# Side-chain requirements of an antibody Fv directed at ribosomal protein uS7c

A surface that mixes exposed leucines with lysines, arginines and a few carboxylates poses a double problem: a binder must cover the hydrocarbon without stranding the neighbouring charges. The site considered here lies on helices and loops of the small ribosomal subunit protein uS7c (rps7) of Euglena longa. All structures and binding outcomes are computed predictions, and none comes from an assay.

Target sequence: MSTRKLQKRKILPNDSIYNSLLVSQTINKILSKGKKNIARYIFYKSMQNIEKIKNENPLDIFKKAVDNATPSIELRTQKRKKGQISKISIKTKLERRNKIALKFIINSAKKRSEKNIIQKLQGEILDAYNNTGAAVQKKEEIEKSKSPVNNNKKFISKNKKSKNKKQKKRLKRKKNIY

Starting Fv: VH: QITLKESGPTLVKPTQTLTLTCTVSGFSLYNYYVHWIRQPPGKALEWLGVIYHSDNTDYNAAFMSRLTITKDNSKNQVVLTMNNMDPVDTATYYCARDYHDFRGYGMDVWGQGTLVTVSS VL: DIQMTQSPSSLSASVGDRVTITCKASQDISNHVAWYQQKPGKAPKLLIYAASSLQSGVPDRFSGSGYGTDFTFTISSLQPEDIATYFCQQYDNAPYTFGQGTKLEIK

In silico complex, binder last:
Amino acid sequence: MSTRKLQKRKILPNDSIYNSLLVSQTINKILSKGKKNIARYIFYKSMQNIEKIKNENPLDIFKKAVDNATPSIELRTQKRKKGQISKISIKTKLERRNKIALKFIINSAKKRSEKNIIQKLQGEILDAYNNTGAAVQKKEEIEKSKSPVNNNKKFISKNKKSKNKKQKKRLKRKKNIY
Amino acid sequence: QITLKESGPTLVKPTQTLTLTCTVSGFSLYNYYVHWIRQPPGKALEWLGVIYHSDNTDYNAAFMSRLTITKDNSKNQVVLTMNNMDPVDTATYYCARDYHDFRGYGMDVWGQGTLVTVSS
Amino acid sequence: DIQMTQSPSSLSASVGDRVTITCKASQDISNHVAWYQQKPGKAPKLLIYAASSLQSGVPDRFSGSGYGTDFTFTISSLQPEDIATYFCQQYDNAPYTFGQGTKLEIK
């Protein structure tokens, strides 16, 4: 178990149409049960329709849409020893935050009122490209959780010492992590 | 060919605002992040910030209060604005591209750099 | 912020020698490391990306390895034109920090 933990992760190939890792990642997230042919059809048809509407490179549109929906921080629920729950903001890898953006776009698309999933997805992508829509709204909700104070650090101190109220002064209760 | 070129004033007085323009050619700003980096004479490289495919940015915290990066994709330009310049900000300033498609691949092309001297 | 600790800070070697430079990241950055060569008065030039991938047009005497926190850059047979300062950089997350550099001289 632990020895396999050092194994490099499986390399996801770029998609065959745009030669894009971002596209491959997106297709994998549209359907979780391995129905990749359906997910490919949904995504590529949405992109084709976007190209017809905007008369622009749809991959460029999608990249901007993903960036617009990418939060600058991630909220983590932290469970303390005494069962207390707190939320902290953490600046994680951009790749991880991009995955969050992909989930926002896909999940928000599913909730739209257009008549089929292709139109729902294209609509959400176009809204995110224009820095609007439900996916961007979810990103903005996370951005409101940032401290207004510059360089505000959430305590990452290698420890959650809320339970240490007994004796050790714990002046690193809340460390700022970006 | 693929180029980035930094342009702007080479001498700035303390407290003034520096504006540098990175003009790119031979590639699309839609496919690349653009970074700004500086190097004080004889010292290490210092990362300043990046502008993404969108207008979103990230900045080095040490400069965040006085640094702004913007771009105009139609003009192939990325602009660095740095307020309240001080003699310690004397450095060669570079822009560099980073192909980004879910992950980066290093900064594969750099501008030649421009030396900005901050003195009375 | 992710710190990149590069060593040695300077190095002298003879033509034909094998040269090794290391960088240690303050946290796991996967393989998101680049290595640059900078000659005096010039912009840095990318040699290696993704820890071990050779940039197009770069001689194959340059190589890199590592994953996680410990990274190595190697020149298999030092040439006179390799006199430069070498930098590592992490690009896992902003700020995209550089190592302090290694000055390489030929004896």
């Amino acid at each position: 178990m632990s020895t396999r933990k050092l194994q490099k992760r499986k390399i996801l190939p770029n998609d065959s149409i745009y030669n894009s890792l971002l596209v491959s990642q997106t297709i994998n997230k549209i359907l979780s049960k391995g129905k990749k042919n359906i997910a490919r059809y949904i995504f590529y048809k949405s992109m084709q329709n976007i190209e017809k509407i905007k008369n622009e490179n749809p991959l460029d549109i999608f990249k901007k849409a993903v960036d617009n929906a990418t939060p600058s921080i991630e909220l983590r629920t932290q469970k303390r020893k005494k069962g207390q729950i707190s939320k902290i903001s953490i600046k994680t890898k951009l790749e991880r935050r991009n995955k969050i953006a992909l989930k926002f776009i896909i999940n928000s698309a599913k909730k739209r009122s257009e008549k089929n999933i292709i139109q729902k997805l294209q609509g959400e992508i176009l809204d995110a490209y224009n820095n609007t829509g439900a996916a961007v709204q979810k990103k903005e909700e996370i951005e409101k959780s940032k401290s207004p104070v510059n360089n505000n650090k959430k305590f990452i101190s290698k420890n959650k010492k809320s339970k240490n109220k007994k004796q050790k002064k714990r002046l690193k209760r809340k460390k700022n992590i970006y | 060919q693929i180029t980035l070129k930094e342009s702007g004033p080479t001498l700035v007085k303390p407290t003034q605002t520096l504006t540098l323009t990175c003009t790119v050619s031979g590639f699309s700003l839609y496919n690349y992040y653009v970074h700004w980096i500086r190097q004080p004479p004889g010292k290490a490289l210092e990362w300043l910030g990046v502008i993404y495919h969108s207008d979103n940015t990230d900045y080095n915290a040490a400069f965040m209060s006085r640094l702004t990066i913007t771009k105009d994709n139609s003009k192939n330009q990325v602009v660095l604005t740095m307020n309240n310049m001080d003699p310690v900000d004397t450095a060669t300033y570079y822009c560099a591209r980073d192909y980004h498609d879910f992950r980066g691949y290093g900064m594969d092309v750099w501008g030649q750099g421009t030396l900005v001297t901050v003195s009375s | 912020d992710i710190q990149m600790t590069q060593s040695p800070s300077s190095l002298s070697a003879s033509v034909g020698d094998r040269v090794t430079i290391t960088c240690k990241a303050s946290q796991d950055i996967s393989n998101h490391v680049a290595w640059y060569q900078q000659k005096p008065g010039k912009a840095p030039k990318l040699l290696i990306y993704a820890a071990s991938s050779l940039q197009s047009g770069v001689p194959d005497r340059f190589s890199g390895s590592g994953y996680g926190t410990d990274f190595t850059f190697t020149i298999s047979s030092l040439q006179p034109e390799d006199i430069a300062t070498y930098f590592c950089q992490q690009y896992d997350n902003a700020p995209y920090t550089f190592g302090q550099g290694t000055k390489l001289e030929i004896k």

Binder residues are labelled HC (heavy chain) or LC (light chain), and unlabelled residues belong to the target. Numbering is sequential along each chain. Each candidate is built from, and compared with, the best design so far, called the reference.

## 1. HC His53→Leu/HC His100→Phe

In the starting Fv, HC His53 rests against Lys63 and Asp67, while the backbone of HC His100 hydrogen-bonds to Lys63. For this variant, the predicted strength of binding shrinks sharply. No reliable pose emerges. Removing polar groups beside charged residues may be costly, but the two effects cannot be separated.

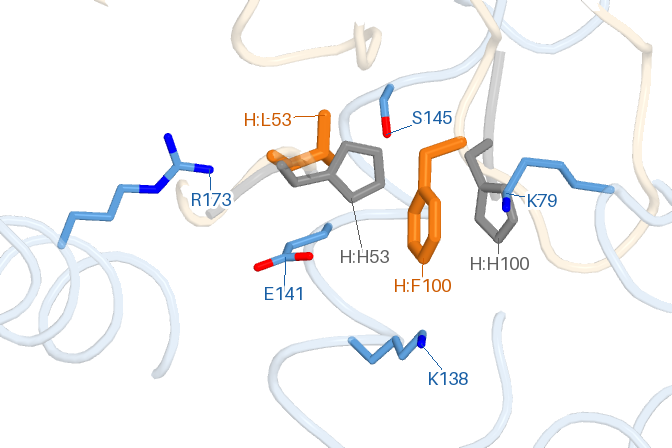
HC His53→Leu/HC His100→Phe with the reference overlaid on the new pose, showing old side chains in gray, new ones in orange, and target Lys79, Lys138, Glu141, Ser145 and Arg173 in blue. Here and below, any dashes link polar atoms that lie close in one sampled model; the discussion ignores those that don't recur across predictions.

## 2. HC Phe102→Met/LC Asn93→Glu

HC Phe102 nestles among Leu21, Leu22, Gln25, Glu95, Asn98 and Lys99. LC Asn93 touches Lys93 and hydrogen-bonds to Arg97 and the Thr92 backbone. If both substitutions are introduced, the target is predicted to find the Fv a much looser partner. The complex cannot be modelled confidently. Flexible methionine may fill the pocket less well than a ring, although the glutamate could also be responsible.

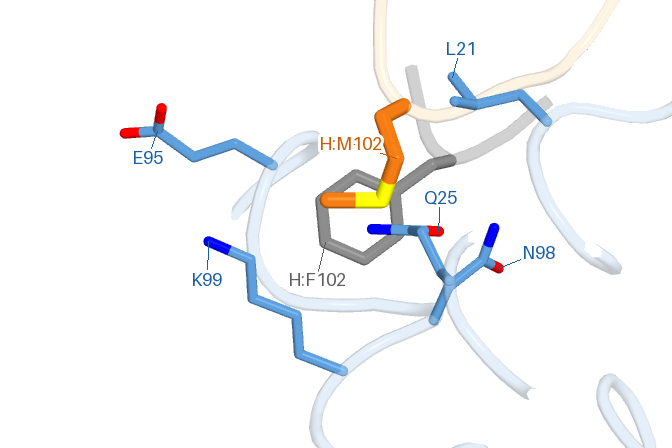
HC Phe102→Met, with the reference overlaid, among target Leu21, Gln25, Glu95, Asn98 and Lys99.

## 3. LC Asn93→Trp

This candidate changes only the CDR-L3 amide that links Thr92 and Arg97. The predicted verdict is greatly weakened binding relative to the reference. No dependable pose results, but an indole is plausibly too bulky here and unable to reproduce both hydrogen bonds.

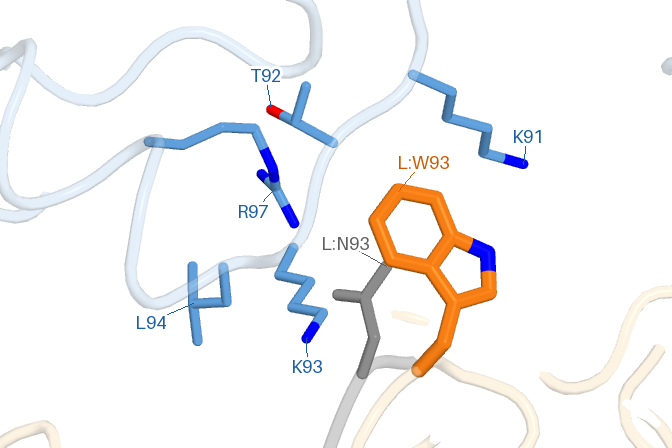
LC Asn93→Trp with target Lys91, Thr92, Lys93, Leu94 and Arg97.

## 4. HC Arg103→Ile

HC Arg103, in CDR-H3, lies against Leu21. Engineered into the reference, isoleucine markedly loosens predicted binding. The Fv's placement becomes uncertain, and the original contact does not explain the loss, since isoleucine would ordinarily suit a leucine neighbour.

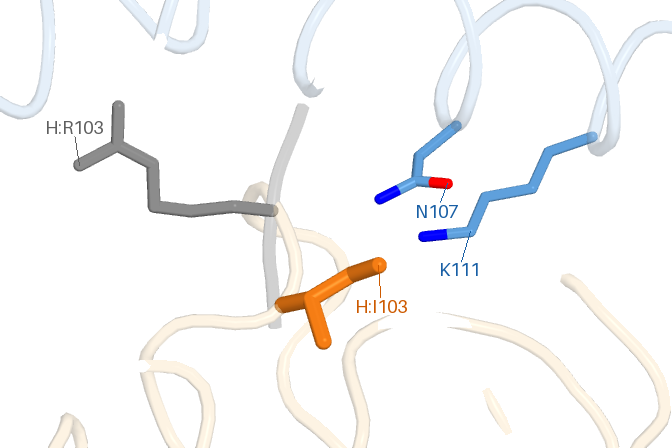
HC Arg103→Ile, with the reference overlaid, beside target Asn107 and Lys111.

## 5. HC Ser54→Thr

HC Ser54, in CDR-H2, touches Asp67 and forms a backbone hydrogen bond to it. For the threonine variant, computed binding strength falls steeply. A β-branched residue may crowd this turn, though there is no trustworthy pose to confirm it.

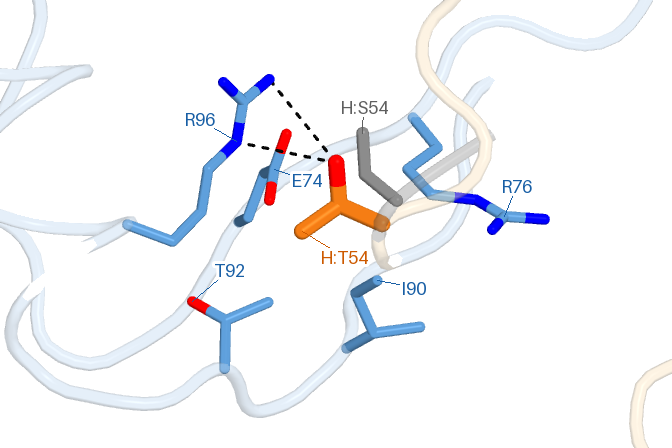
HC Ser54→Thr, with the reference overlaid, near target Glu74, Arg76, Ile90, Thr92 and Arg96.

## 6. HC His100→Tyr/LC Ala94→Phe

HC His100 offers its backbone hydrogen bond to Lys63, and LC Ala94 only grazes Lys91. With both substitutions, the target is expected to find the Fv a slightly tighter partner, and this candidate becomes the reference.

Both new rings meet Leu94, and HC Tyr100 hydrogen-bonds to Asn98. The pose shifts, bringing HC Tyr52 onto Leu94 and HC Tyr33 into a hydrogen bond with Asp67, while HC Asn31 and LC Asn93 lose hydrogen bonds. Enclosing the leucine in aromatic rings probably just outweighs those losses.

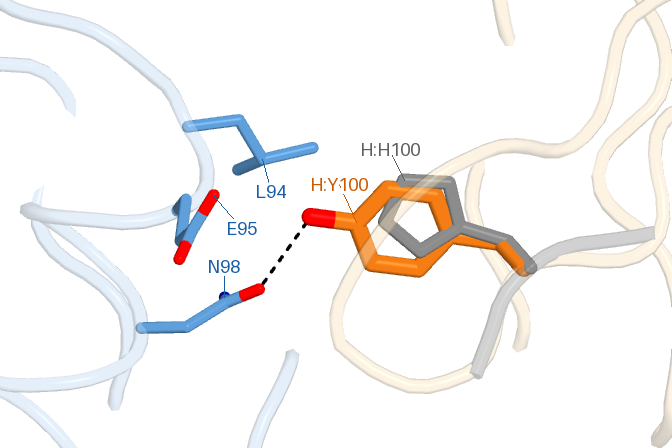
HC His100→Tyr with target Leu94, Glu95 and Asn98.

## 7. HC Tyr33→Asn/HC Phe102→Met

HC Tyr33 now spans Asp67 and Leu94, while HC Phe102 occupies the pocket beside Leu21 and Leu22. The prediction for this pair is much weaker binding than the reference. No credible pose remains. Lost aromatic packing is a likely cause, but methionine again appears with a second substitution and cannot be blamed alone.

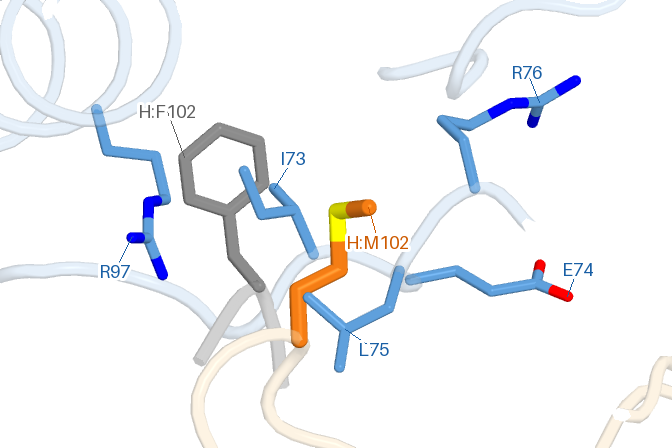
HC Phe102→Met, with the reference overlaid, near target Ile73, Glu74, Leu75, Arg76 and Arg97.

## 8. HC His53→Trp/LC Asn93→Gln

HC His53 contacts Lys63 and hydrogen-bonds to Asp67 through both side chain and backbone. LC Asn93 leans on Lys93. Introduced into the reference, the substitutions greatly loosen modelled binding.

HC Trp53 reaches Leu22 but forfeits the side-chain bond to Asp67, and LC Gln93 merely skims the target. In the shifted pose, HC Tyr33 and HC Tyr52 leave Leu94, which may cost more than the new hydrogen bonds from HC Asn31 and HC Ser54 return.

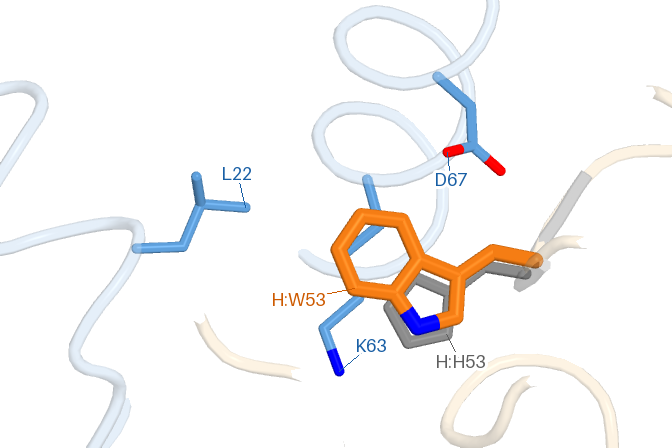
HC His53→Trp with target Leu22, Lys63 and Asp67.

## 9. HC His53→Gln

The same histidine, beside Lys63 and Asp67, is now replaced alone. For this variant, predicted binding strength drops substantially.

HC Gln53 hydrogen-bonds to the backbones of Asp60 and Lys64, but keeps only its backbone bond to Asp67. The pose moves, and HC Tyr33 loses both Asp67 and Leu94. Local hydrogen bonds apparently cannot compensate for displacing that ring.

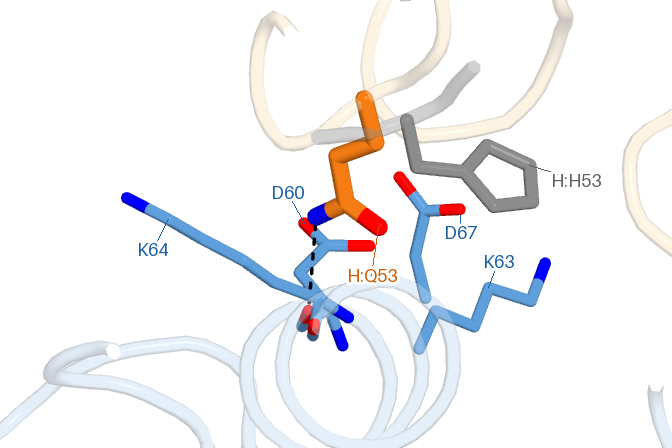
HC His53→Gln with target Asp60, Lys63, Lys64 and Asp67.

## 10. HC Tyr30→Ser/HC His53→Tyr

HC Tyr30, in CDR-H1, lies against Asp60, and HC His53 against Lys63 and Asp67. If both are replaced, the target is predicted to find the Fv a tighter partner, and the pair is carried forward.

HC Tyr53 extends across Lys63, Lys64 and Asp67, retaining the backbone hydrogen bond, whereas HC Ser30 scarcely reaches Asp60. As the pose adjusts, HC Tyr99 and the HC Tyr100 backbone hydrogen-bond to Lys63. Histidine's side-chain bond is thus dispensable in this setting. A phenol probably suits the lysines' aliphatic stems, and serine may make room for it, though neither contribution is isolated.

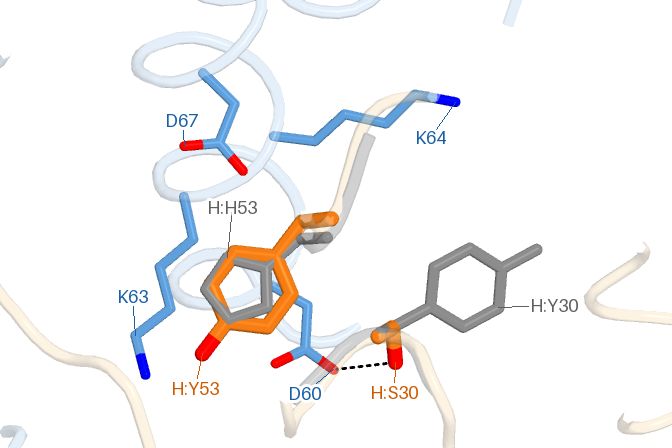
HC Tyr30→Ser/HC His53→Tyr, with the reference overlaid, against target Asp60, Lys63, Lys64 and Asp67.

## 11. HC Ser30→Tyr/HC Asp58→Asn

HC Ser30 has marginal contact with Asp60, while HC Asp58 forms salt bridges with Lys91 and Arg97. The computed verdict is severely weakened binding relative to the reference. The pose is unresolved. Neutralising the carboxylate is a plausible cause, but the restored tyrosine might also conflict with HC Tyr53.

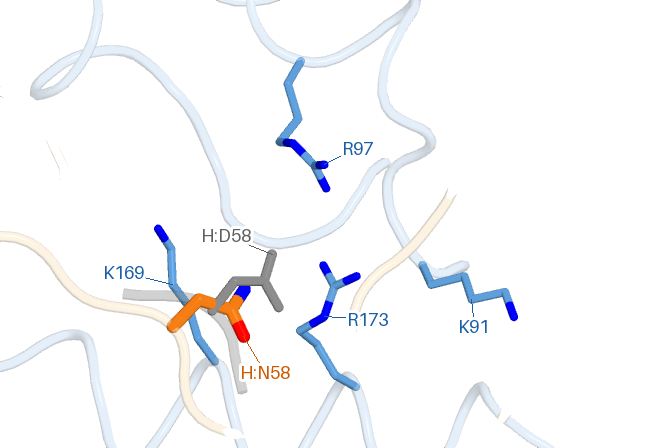
HC Asp58→Asn with target Lys91, Arg97, Lys169 and Arg173.

## 12. HC Asn31→Ser/LC His32→Tyr

HC Asn31 hydrogen-bonds to Asp60, and LC His32, in CDR-L1, just brushes Glu95. Engineered into the reference, these substitutions slightly tighten predicted binding, and both are retained.

HC Ser31 preserves the bond to Asp60, and LC Tyr32 adds one to Glu95. Tyrosine's longer reach may explain the gain, although serine could contribute.

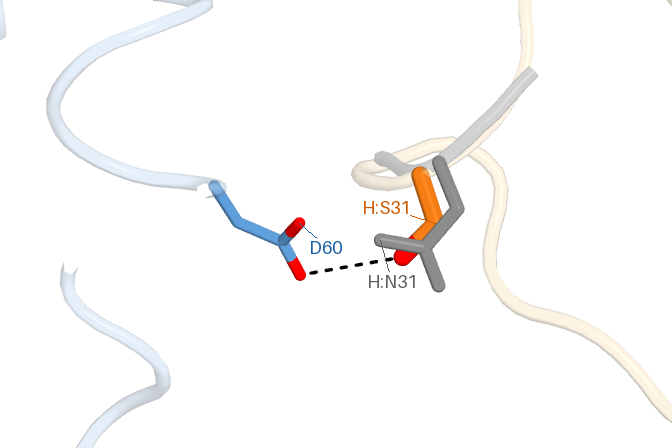
HC Asn31→Ser with target Asp60.

## 13. LC Asp92→Glu

LC Asp92, in CDR-L3, forms a salt bridge with Lys93. For the glutamate variant, the predicted strength of binding persists almost unchanged, and the reference stands.

The bridge survives, suggesting that flexible lysine accommodates either acid. Elsewhere, gains and losses appear to balance: LC Asn31 acquires a hydrogen bond to Gln7, for example, while HC Asn56 loses one to the Asp67 backbone.

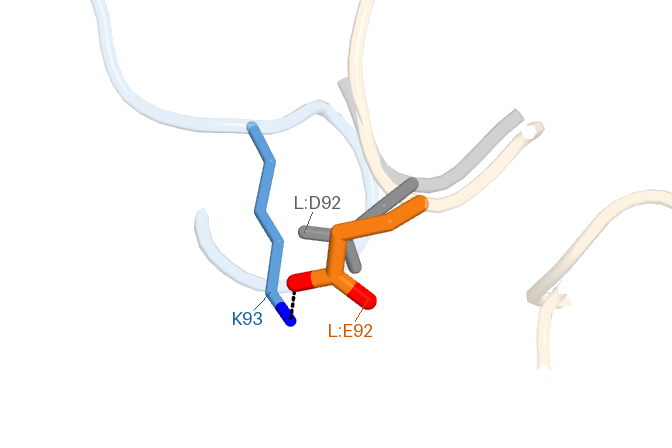
LC Asp92→Glu with target Lys93.

## 14. HC Ser30→Asn/HC Tyr100→Thr

In the current reference, HC Ser30 rests on Asp60, while HC Tyr100 covers Leu94 and bonds through its backbone to Lys63. With these substitutions, the target is expected to find the Fv a far looser partner.

Both new residues make only glancing contact. The pose shifts, separating HC Tyr33 from Leu94 and breaking the bond between HC Ser31 and Asp60. Uncovering Leu94 is a likely cause, though the substitutions are not assessed separately.

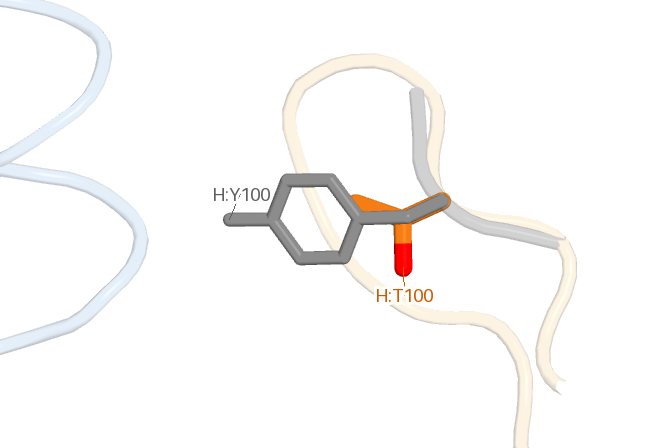
HC Tyr100→Thr, with the reference overlaid on the new pose.

## The resulting design and the requirements of the site

Candidate 12 is the best overall and is predicted to bind far better than the starting Fv, with a confidently modelled interface. It carries HC Tyr30→Ser/Asn31→Ser/His53→Tyr/His100→Tyr and LC His32→Tyr/Ala94→Phe.

Final Fv: VH: QITLKESGPTLVKPTQTLTLTCTVSGFSLSSYYVHWIRQPPGKALEWLGVIYYSDNTDYNAAFMSRLTITKDNSKNQVVLTMNNMDPVDTATYYCARDYYDFRGYGMDVWGQGTLVTVSS VL: DIQMTQSPSSLSASVGDRVTITCKASQDISNYVAWYQQKPGKAPKLLIYAASSLQSGVPDRFSGSGYGTDFTFTISSLQPEDIATYFCQQYDNFPYTFGQGTKLEIK

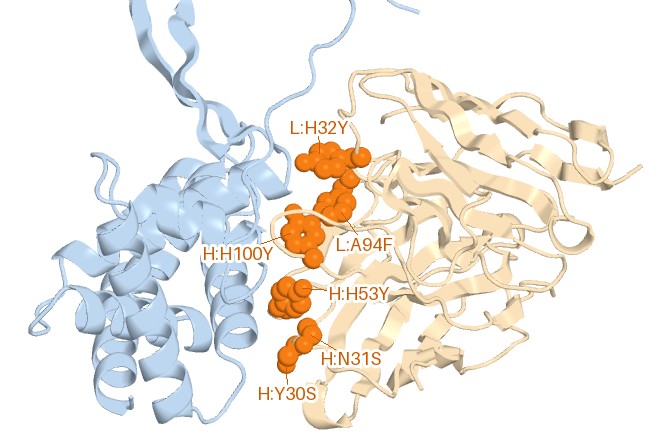
The whole final complex, with the target in pale blue, the binder in pale orange and side chains that differ from the start as orange spheres.

The predictions favour aromatic rings over the target's leucines: HC Phe102 beside Leu21 and Leu22, and HC Tyr33, HC Tyr52, HC Tyr100 and LC Phe94 around Leu94. Along the helix from Asp60 to Asp67, they favour HC Tyr53 accompanied by serines at HC positions 30 and 31. Polar partners complete the modelled interface, with HC Asp58 facing Lys91 and Arg97, either acid at LC position 92 facing Lys93, LC Tyr32 reaching Glu95, and the unvaried HC Asp101 bonding to Ser20 and the adjoining backbone.

On the evidence of single substitutions, the predictions disfavour HC Gln53, HC Thr54, HC Ile103 and LC Trp93, and support keeping HC Ser54, HC Arg103 and LC Asn93. With less certainty, the paired substitutions argue against neutralising HC Asp58 or removing the rings that cover the leucines.